Interviewer: The target is a Nudix hydrolase domain-containing protein from Paracoccus: MKPGSALCDDDLGLDWRGAKLVLTCGDSLLVLRRDDIAGIPWPGMWDLPGGAREPGEGPRACALRELFEETGLRLDPARLSGFARALPHRPGRHGFYFTAVLTPAEAASARLGDEGTELRLMPAAEFVAHPQAVPHFRAIVAAMLGLDQPRP

The starting minibinder is: GYYWYYSEFDSPLLDVVEVGDLIFNFVYADGAIYVPIRNKNYPLILVVELSNDPEEFDLKAYIGFVKSLKEEIKGLSPKEQLKRAKELIEEYIK

A model of the two together, with the target as the first chain:
């Protein structure tokens, strides 16, 4: 592996903790329903693919590792674009939020992994208005896709 | 704490309170405090936003209030317990 691979997964020099993916196919968004168990923040709610950083990862690698674990999808890191965002409860800490467009074949091949209870291609307009979608992800998706966001 | 346990790097769980079949998760996200409310015997989850000013938020008072709801939900169906709990919390905020 060439040394330039580390530069392709640039973390902007930020202290960051995880990454999430806004993946679309047409007007639909790939989402998963969280496990309905006590002791997690959003039990049973609709969530975006992604998760917490592991040692040695850059943000794109983190997002894509979680995506594979959760859905079986493998995407080239070059397809991801997005931004870093400060975590409101931890000043100086960040999360990365990426977007990419899935082909119909990729969307059809996605399958639920070991975490969560359901995987769905949900109309993006439905997700941003969905009372059981994680509220701040409704806002992030609406902003990234240019959709109207109803406030909770 | 372990607020980063799964994919919760941006949604720390503050506390979980169970009252009969109702479960209240107090969550900090995006500068606000939320309470997803669910009933063990009903698939609907209702979410209440408590505050967008966490520095002035009294979590202990809200936990105490939620625990006091046991008599208010007694005898109601699971769906009605959810709706009643949401209604009472929203009234308490005011």
């Amino acid at each position: 592996m060439k040394p330039g691979s580390a530069l392709c997964d640039d973390d902007l020099g930020l202290d960051w903790r995880g990454a999430k993916l806004v993946l679309t196919c047409g007007d639909s968004l790939l989402v998963l329903r969280r496990d309905d168990i006590a002791g997690i923040p959003w039990p049973g709610m609709w969530d975006l693919p992604g998760g917490a950083r592991e040692p040695g990862e850059g943000p794109r690698a983190c997002a894509l590792r979680e995506l594979f674990e959760e859905t079986g999808l493998r995407l080239d890191p070059a397809r991801l674009s997005g931004f870093a965002r400060a975590l409101p409860h931890r000043p100086g800490r960040h999360g990365f939020y990426f977007t990419a467009v899935l082909t119909p074949a990729e969307a059809a091949s996605a399958r639920l992994g070991d975490e969560g209870t359901e995987l769905r291609l949900m109309p993006a307009a439905e997700f941003v208005a969905h009372p059981q979608a994680v509220p701040h992800f409704r806002a992030i998706v609406a902003a990234m896709l240019g959709l109207d966001q109803p406030r909770p | 704490g372990y607020y980063w346990y799964y994919s919760e790097f941006d949604s720390p769980l503050l506390d979980v309170v169970e009252v009969g079949d109702l479960i209240f998760n107090f969550v900090y996200a995006d500068g606000a405090i939320y309470v997803p409310i669910r009933n063990k015997n009903y698939p609907l989850i209702l979410v209440v936003e408590l505050s967008n000013d966490p520095e002035e938020f009294d979590l202990k008072a809200y936990i105490g209030f939620v625990k006091s709801l046991k008599e208010e939900i007694k005898g109601l169906s699971p769906k009605e317990q959810l709706k009643r709990a949401k209604e009472l919390i929203e009234e308490y905020i005011k």

Designer: All structures and binding outcomes here are computer predictions, not measurements.

Interviewer: What does Leu13Ser do to the binder?

Designer: It is predicted to impair binding. It swaps a hydrophobic side chain on the second strand for a small polar one, but neither version docks convincingly, so contacts offer no explanation. Leu13 stays.

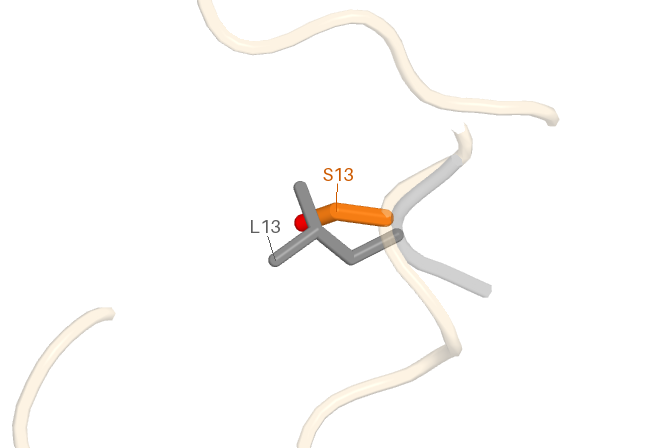
Leu13Ser, with the old binder overlaid on the new pose; old side chains are gray, new ones orange, and target residues, when near enough to draw, blue. Here and below, any dashes link polar atoms that lie close in one sampled model; a bond that most other predictions lack is treated as absent in the text.

Interviewer: And Pro12Glu, next door?

Designer: Predicted affinity increases sharply. The binder now takes a definite position, with Glu12 forming a salt bridge to target Arg90. That charge pairing probably helps, as may removing a proline, which cannot donate a backbone hydrogen bond within a sheet. This becomes the baseline.

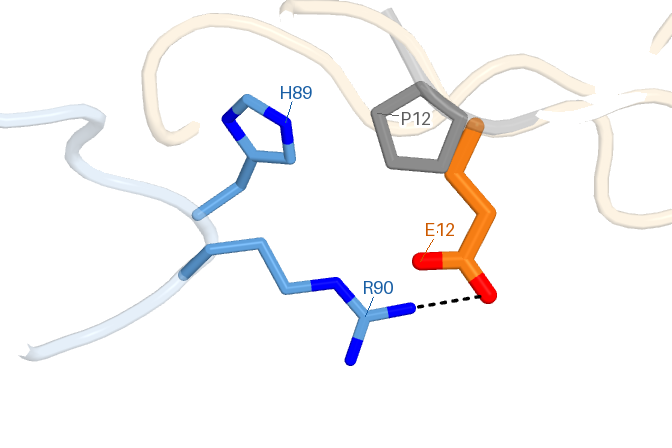
Pro12Glu beside target His89 and Arg90.

Interviewer: What about Asp10Phe with Ser11Leu?

Designer: The pair is predicted to diminish binding severely. In the baseline, loop residue Asp10 hydrogen-bonds to target His136 and touches Phe137, while Ser11 lies against target Pro41 and hydrogen-bonds to Trp42. Neither bulky replacement can form side-chain hydrogen bonds, and reliable docking is lost. Either could be responsible, and both are dropped.

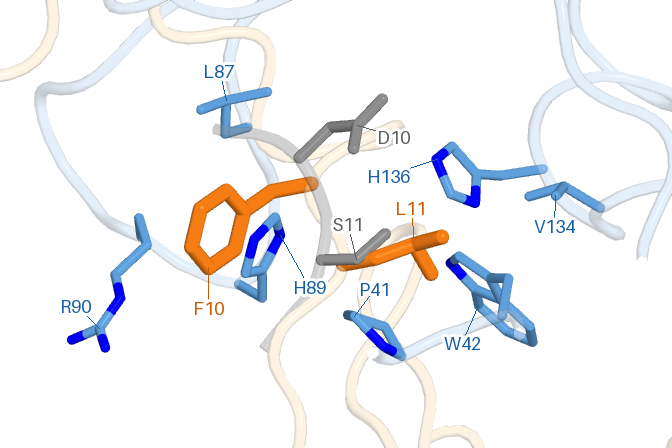
Asp10Phe and Ser11Leu overlaid on the earlier pose, near target Pro41, Trp42, His89 and His136.

Interviewer: How does Lys79Glu fare?

Designer: It is superior by the score and joins the baseline. Neither side chain makes lasting contact with the target from this spot on the binder's second helix, so contacts don't explain why reversing the charge helps.

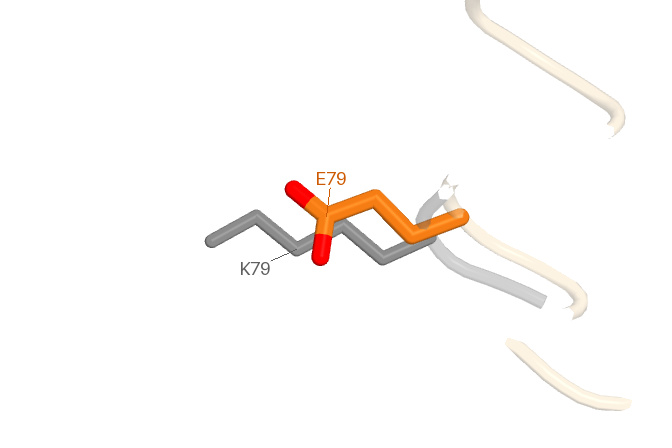
Lys79Glu, with no target residue near enough to draw.

Interviewer: What happens with Pro36Ile?

Designer: It is predicted to boost binding. On the fourth strand, proline touches target Trp42 and Met45, and isoleucine reaches Pro43 as well. A larger, strand-friendly hydrophobic residue plausibly suits this nonpolar patch. Elsewhere, binder Tyr6, Ser7 and Val16 gain contacts with target Pro41, Arg90 and Ala38 respectively, though binder Ile45 leaves Met45. Ile36 is carried forward.

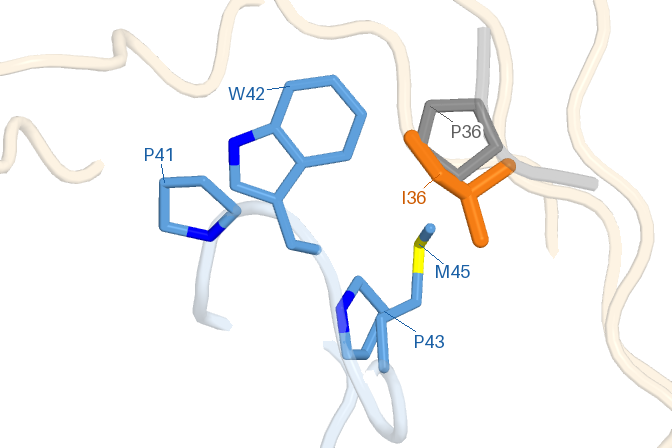
Pro36Ile with target Pro41, Trp42, Pro43 and Met45.

Interviewer: And Ala29Met, on the third strand?

Designer: Predicted affinity decreases steeply. Alanine touches only target Trp42, whereas methionine also reaches Val134, His136 and Phe137. Binder Asp30 gains a hydrogen bond to His136, but binder Asp10 loses its own, and Ser11 loses its packing. The longer side chain seems to crowd out existing interactions, so Ala29 stays.

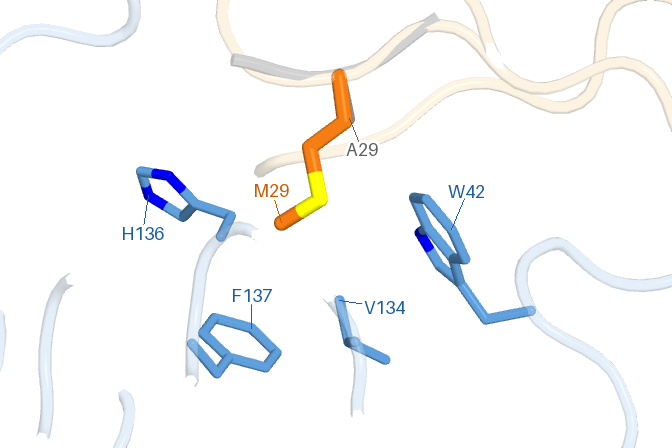
Ala29Met among target Trp42, Val134, His136 and Phe137.

Interviewer: What does Val47Glu do?

Designer: That design is far inferior by the score. On the fifth strand, valine rests against target Met45. Glutamate keeps that contact and adds target Pro135, but neither can offset its charge, so shedding water there is probably costly. Binder Tyr6, Ser7 and Ile45 also lose contacts. Valine remains.

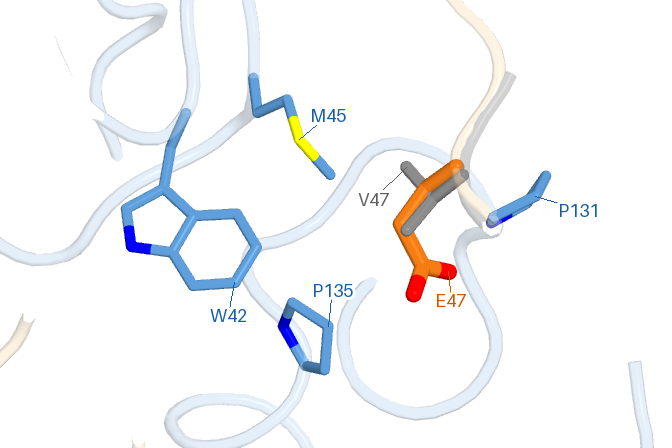
Val47Glu near target Trp42, Met45, Pro131 and Pro135.

Interviewer: How about Gly31Asn?

Designer: Predicted affinity is essentially unchanged. The loop glycine only grazes target Pro88, while asparagine settles against it. Binder Asp10 gains packing with target His136, and binder Ser7 loses its hydrogen bond to target Arg90. These shifts may cancel or matter little. The baseline keeps glycine.

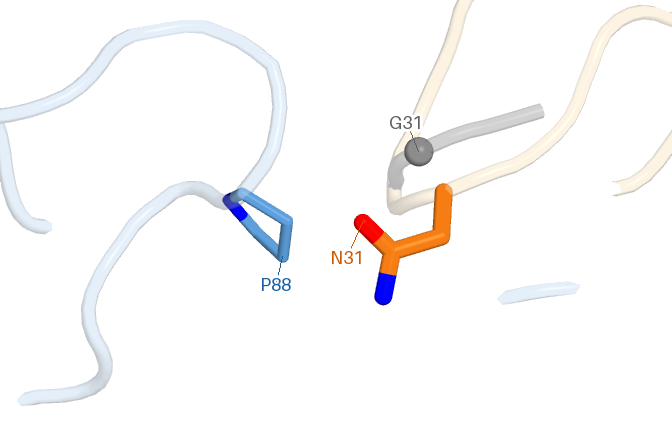
Gly31Asn next to target Pro88.

Interviewer: What comes of Leu13Ile?

Designer: It is predicted to diminish binding. Leucine lies along target Gly39, Ile40 and Pro41. Isoleucine, which branches closer to the backbone, misses Gly39, and the binder's Tyr6 and Ser7 contacts go too. Shape appears to matter here as well as hydrophobicity, and leucine is retained.

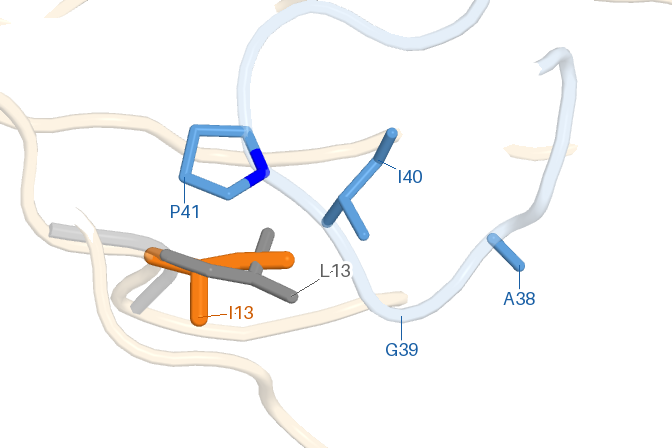
Leu13Ile alongside target Ala38, Gly39, Ile40 and Pro41.

Interviewer: And Ile23Tyr together with Val27Phe?

Designer: Predicted affinity decreases greatly. Both sit on the third strand. Ile23 just brushes target Ala38, and tyrosine finds no stable partner. Phe27 touches target Pro41 and Trp42 as valine does, while binder Tyr6, Ser7 and Ser11 lose contacts. The added bulk may disturb the fit, but neither mutation can be singled out. Neither is kept.

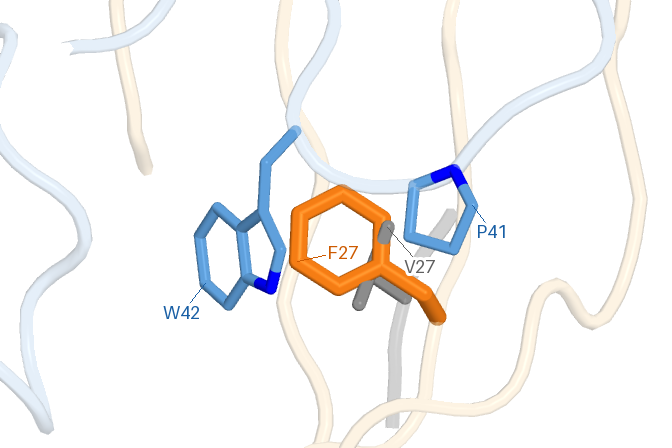
Val27Phe against target Pro41 and Trp42.

Interviewer: What about Leu13Val plus Tyr34Leu?

Designer: They are predicted to impair binding heavily. In the baseline, Leu13 covers target Gly39 through Pro41, and Tyr34, on the fourth strand, spans target Trp42 and Pro135. With both shortened, the binder has no dependable placement. Lost packing at either site could explain it, and the baseline stands.

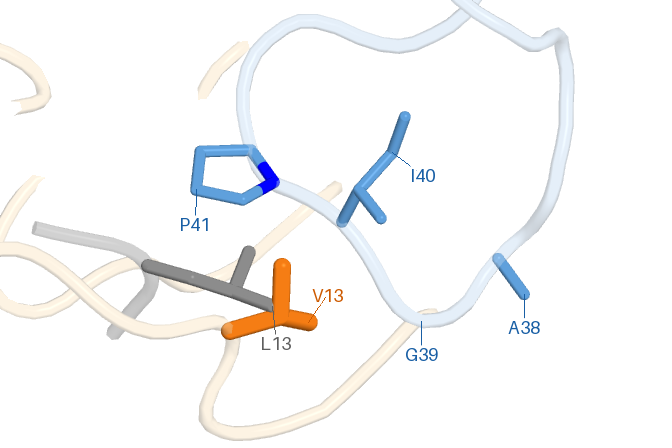
Leu13Val with target Ala38, Gly39, Ile40 and Pro41.

Interviewer: How does Phe9Asp compare?

Designer: By the score, it is inferior. This loop phenylalanine nestles among target Arg17, Gly18, Ala19, Lys20, Gly51, Leu87 and Gly95. Aspartate keeps only Arg17 of these, instead forming salt bridges to target Arg90 and Arg93 and backbone hydrogen bonds to His89 and Arg90. Binder Asp10 also loses its bond to target His136. The new polar contacts apparently cannot replace a filled pocket, so Phe9 stays.

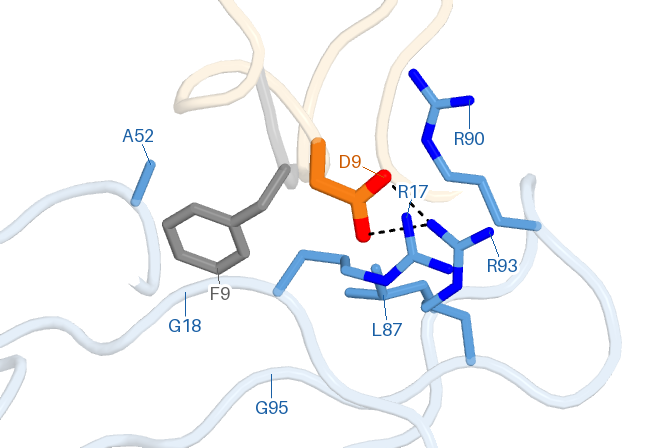
Phe9Asp with target residues including Arg17, Gly18, Arg90 and Arg93.

Interviewer: What do Val27Tyr and Ile45Asn do together?

Designer: They are predicted to diminish binding sharply. Tyr27 keeps valine's packing partners and hydrogen-bonds to the target backbone at Ile40 and Trp42. In a binder loop, Asn45 gives up isoleucine's packing against target Gly44 and Gln132 and bonds to the Pro43 backbone. Binder Ser11 and Leu13 lose some packing too. Extra hydrogen bonds seem poor compensation, though the two effects can't be separated. Both are discarded.

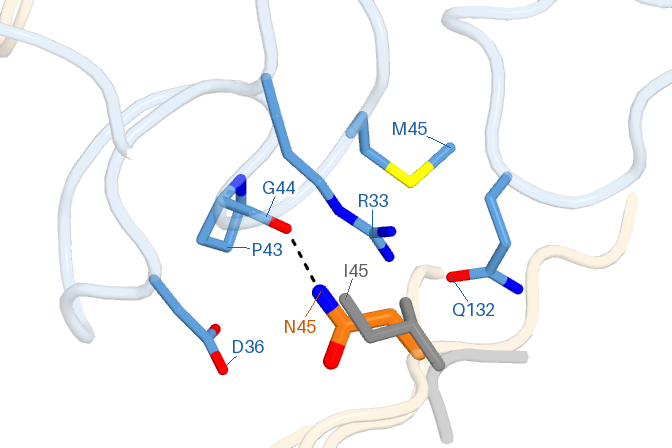
Ile45Asn near target Pro43, Gly44, Met45 and Gln132.

Interviewer: And Asp53Asn with Tyr62Phe?

Designer: Predicted affinity increases, and both enter the baseline. One removes a charge from a loop, the other a hydroxyl from the first helix. Neither position steadily touches the target, before or after. Binder Asp10 and Asp30 gain backbone hydrogen bonds to target His89, while binder Phe9 and Ala29 lose some packing. The benefit is presumably indirect and can't be assigned to either mutation.

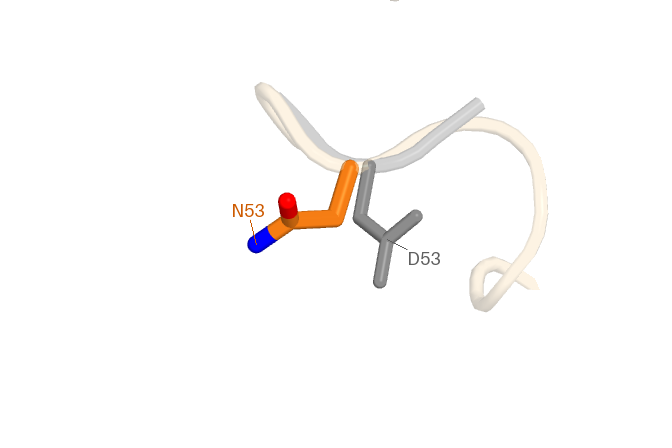
Asp53Asn, with no target residue within drawing range.

Interviewer: What is the effect of Val16Leu?

Designer: It comes out about level by the score. Either side chain reaches target Ala38 from the second strand, and the extra carbon finds no new partner. The baseline keeps valine.

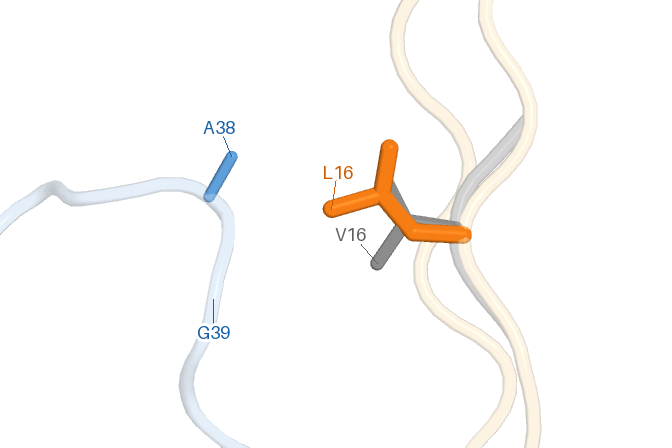
Val16Leu beside target Ala38 and Gly39.

Interviewer: How about Glu8Pro and Ala29Leu?

Designer: This design is predicted to impair binding drastically, and it no longer docks with any certainty. Glu8, on the first strand, forms a salt bridge with target Arg34 and touches Pro41, while Ala29 skims target Trp42, His89 and His136. Proline removes the charge and may distort the strand, and leucine may crowd its neighbors as methionine seems to. Neither is adopted.

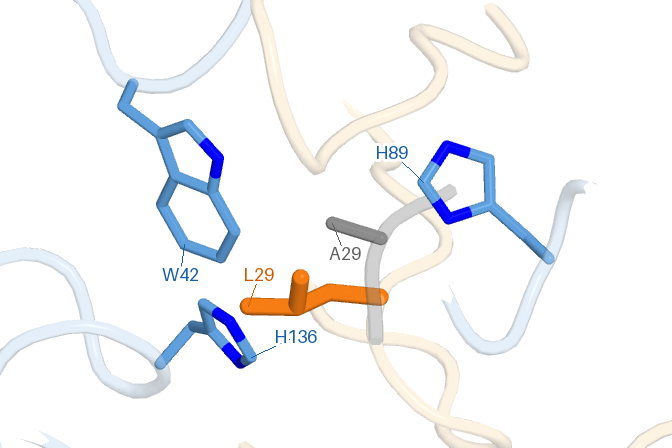
Ala29Leu near target Trp42, His89 and His136.

Interviewer: What if Phe9Asp is combined with Tyr34Ser?

Designer: The combination is far inferior by the score. Asp9 loses the ring's pocket contacts and now sits near target Asp47, where like charges should repel. Ser34 keeps target Trp42 but loses Pro135, and binder Asp10 loses contacts with target His136 and Phe137. Both mutations may contribute, and both are dropped.

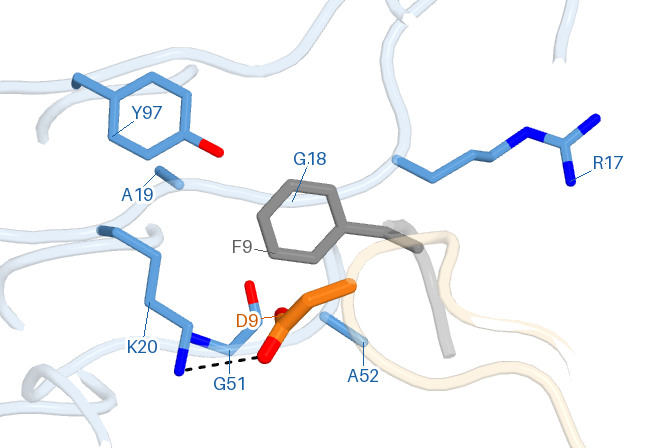
Phe9Asp with target residues including Arg17, Lys20, Gly51 and Tyr97.

Interviewer: And Ile45Thr?

Designer: Predicted affinity decreases. The backbone hydrogen bond to target Gln132 survives, but the smaller, more polar threonine loses the packing against Gly44 and Gln132, as asparagine does. That suggests the nonpolar bulk matters, although the binder's backbone bonds to target His89 also disappear. Ile45 stays.

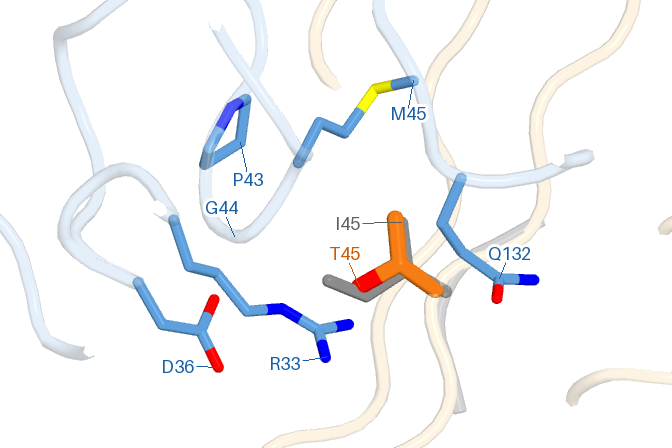
Ile45Thr near target Pro43, Gly44, Met45 and Gln132.

Interviewer: Which design is best overall?

Designer: The one carrying Pro12Glu, Pro36Ile, Asp53Asn, Tyr62Phe and Lys79Glu. It is far superior to the start by the score, and its interface is confidently predicted. Its sequence is: GYYWYYSEFDSELLDVVEVGDLIFNFVYADGAIYVIIRNKNYPLILVVELSNNPEEFDLKAFIGFVKSLKEEIKGLSPEEQLKRAKELIEEYIK

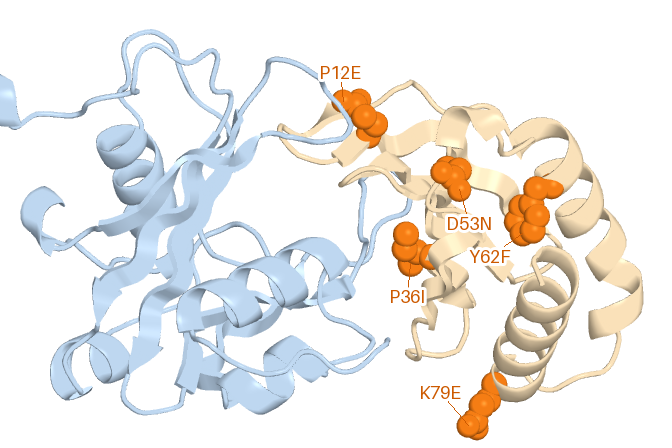
The final complex, with the target pale blue, the binder pale orange and the mutated side chains as orange spheres.

Interviewer: So what does this target want from a binder?

Designer: The predictions favor closely fitted hydrophobic side chains along the target's stretch from Ala38 to Met45, especially Pro41 and Trp42. Binder Leu13, Val27, Tyr34, Ile36, Ile45 and Val47 supply them. They also favor an aromatic ring at binder position 9, filling the pocket by target Arg17 through Lys20.

Around that core, they favor matched polar partners, most clearly binder Glu12 for target Arg90. Binder Glu8, Asp10 and Ser11 pair with target Arg34, His136 and Trp42, though their importance is inferred only from double mutations. Binder Asp30 and Arg38 add untested salt bridges to target Arg85 and Asp36.

The predictions argue against enlarging binder Ala29, putting a charge at position 9 or 47, and shortening or reshaping Leu13 or Ile45. Additional contacts tend not to help when they cost the packing already in place.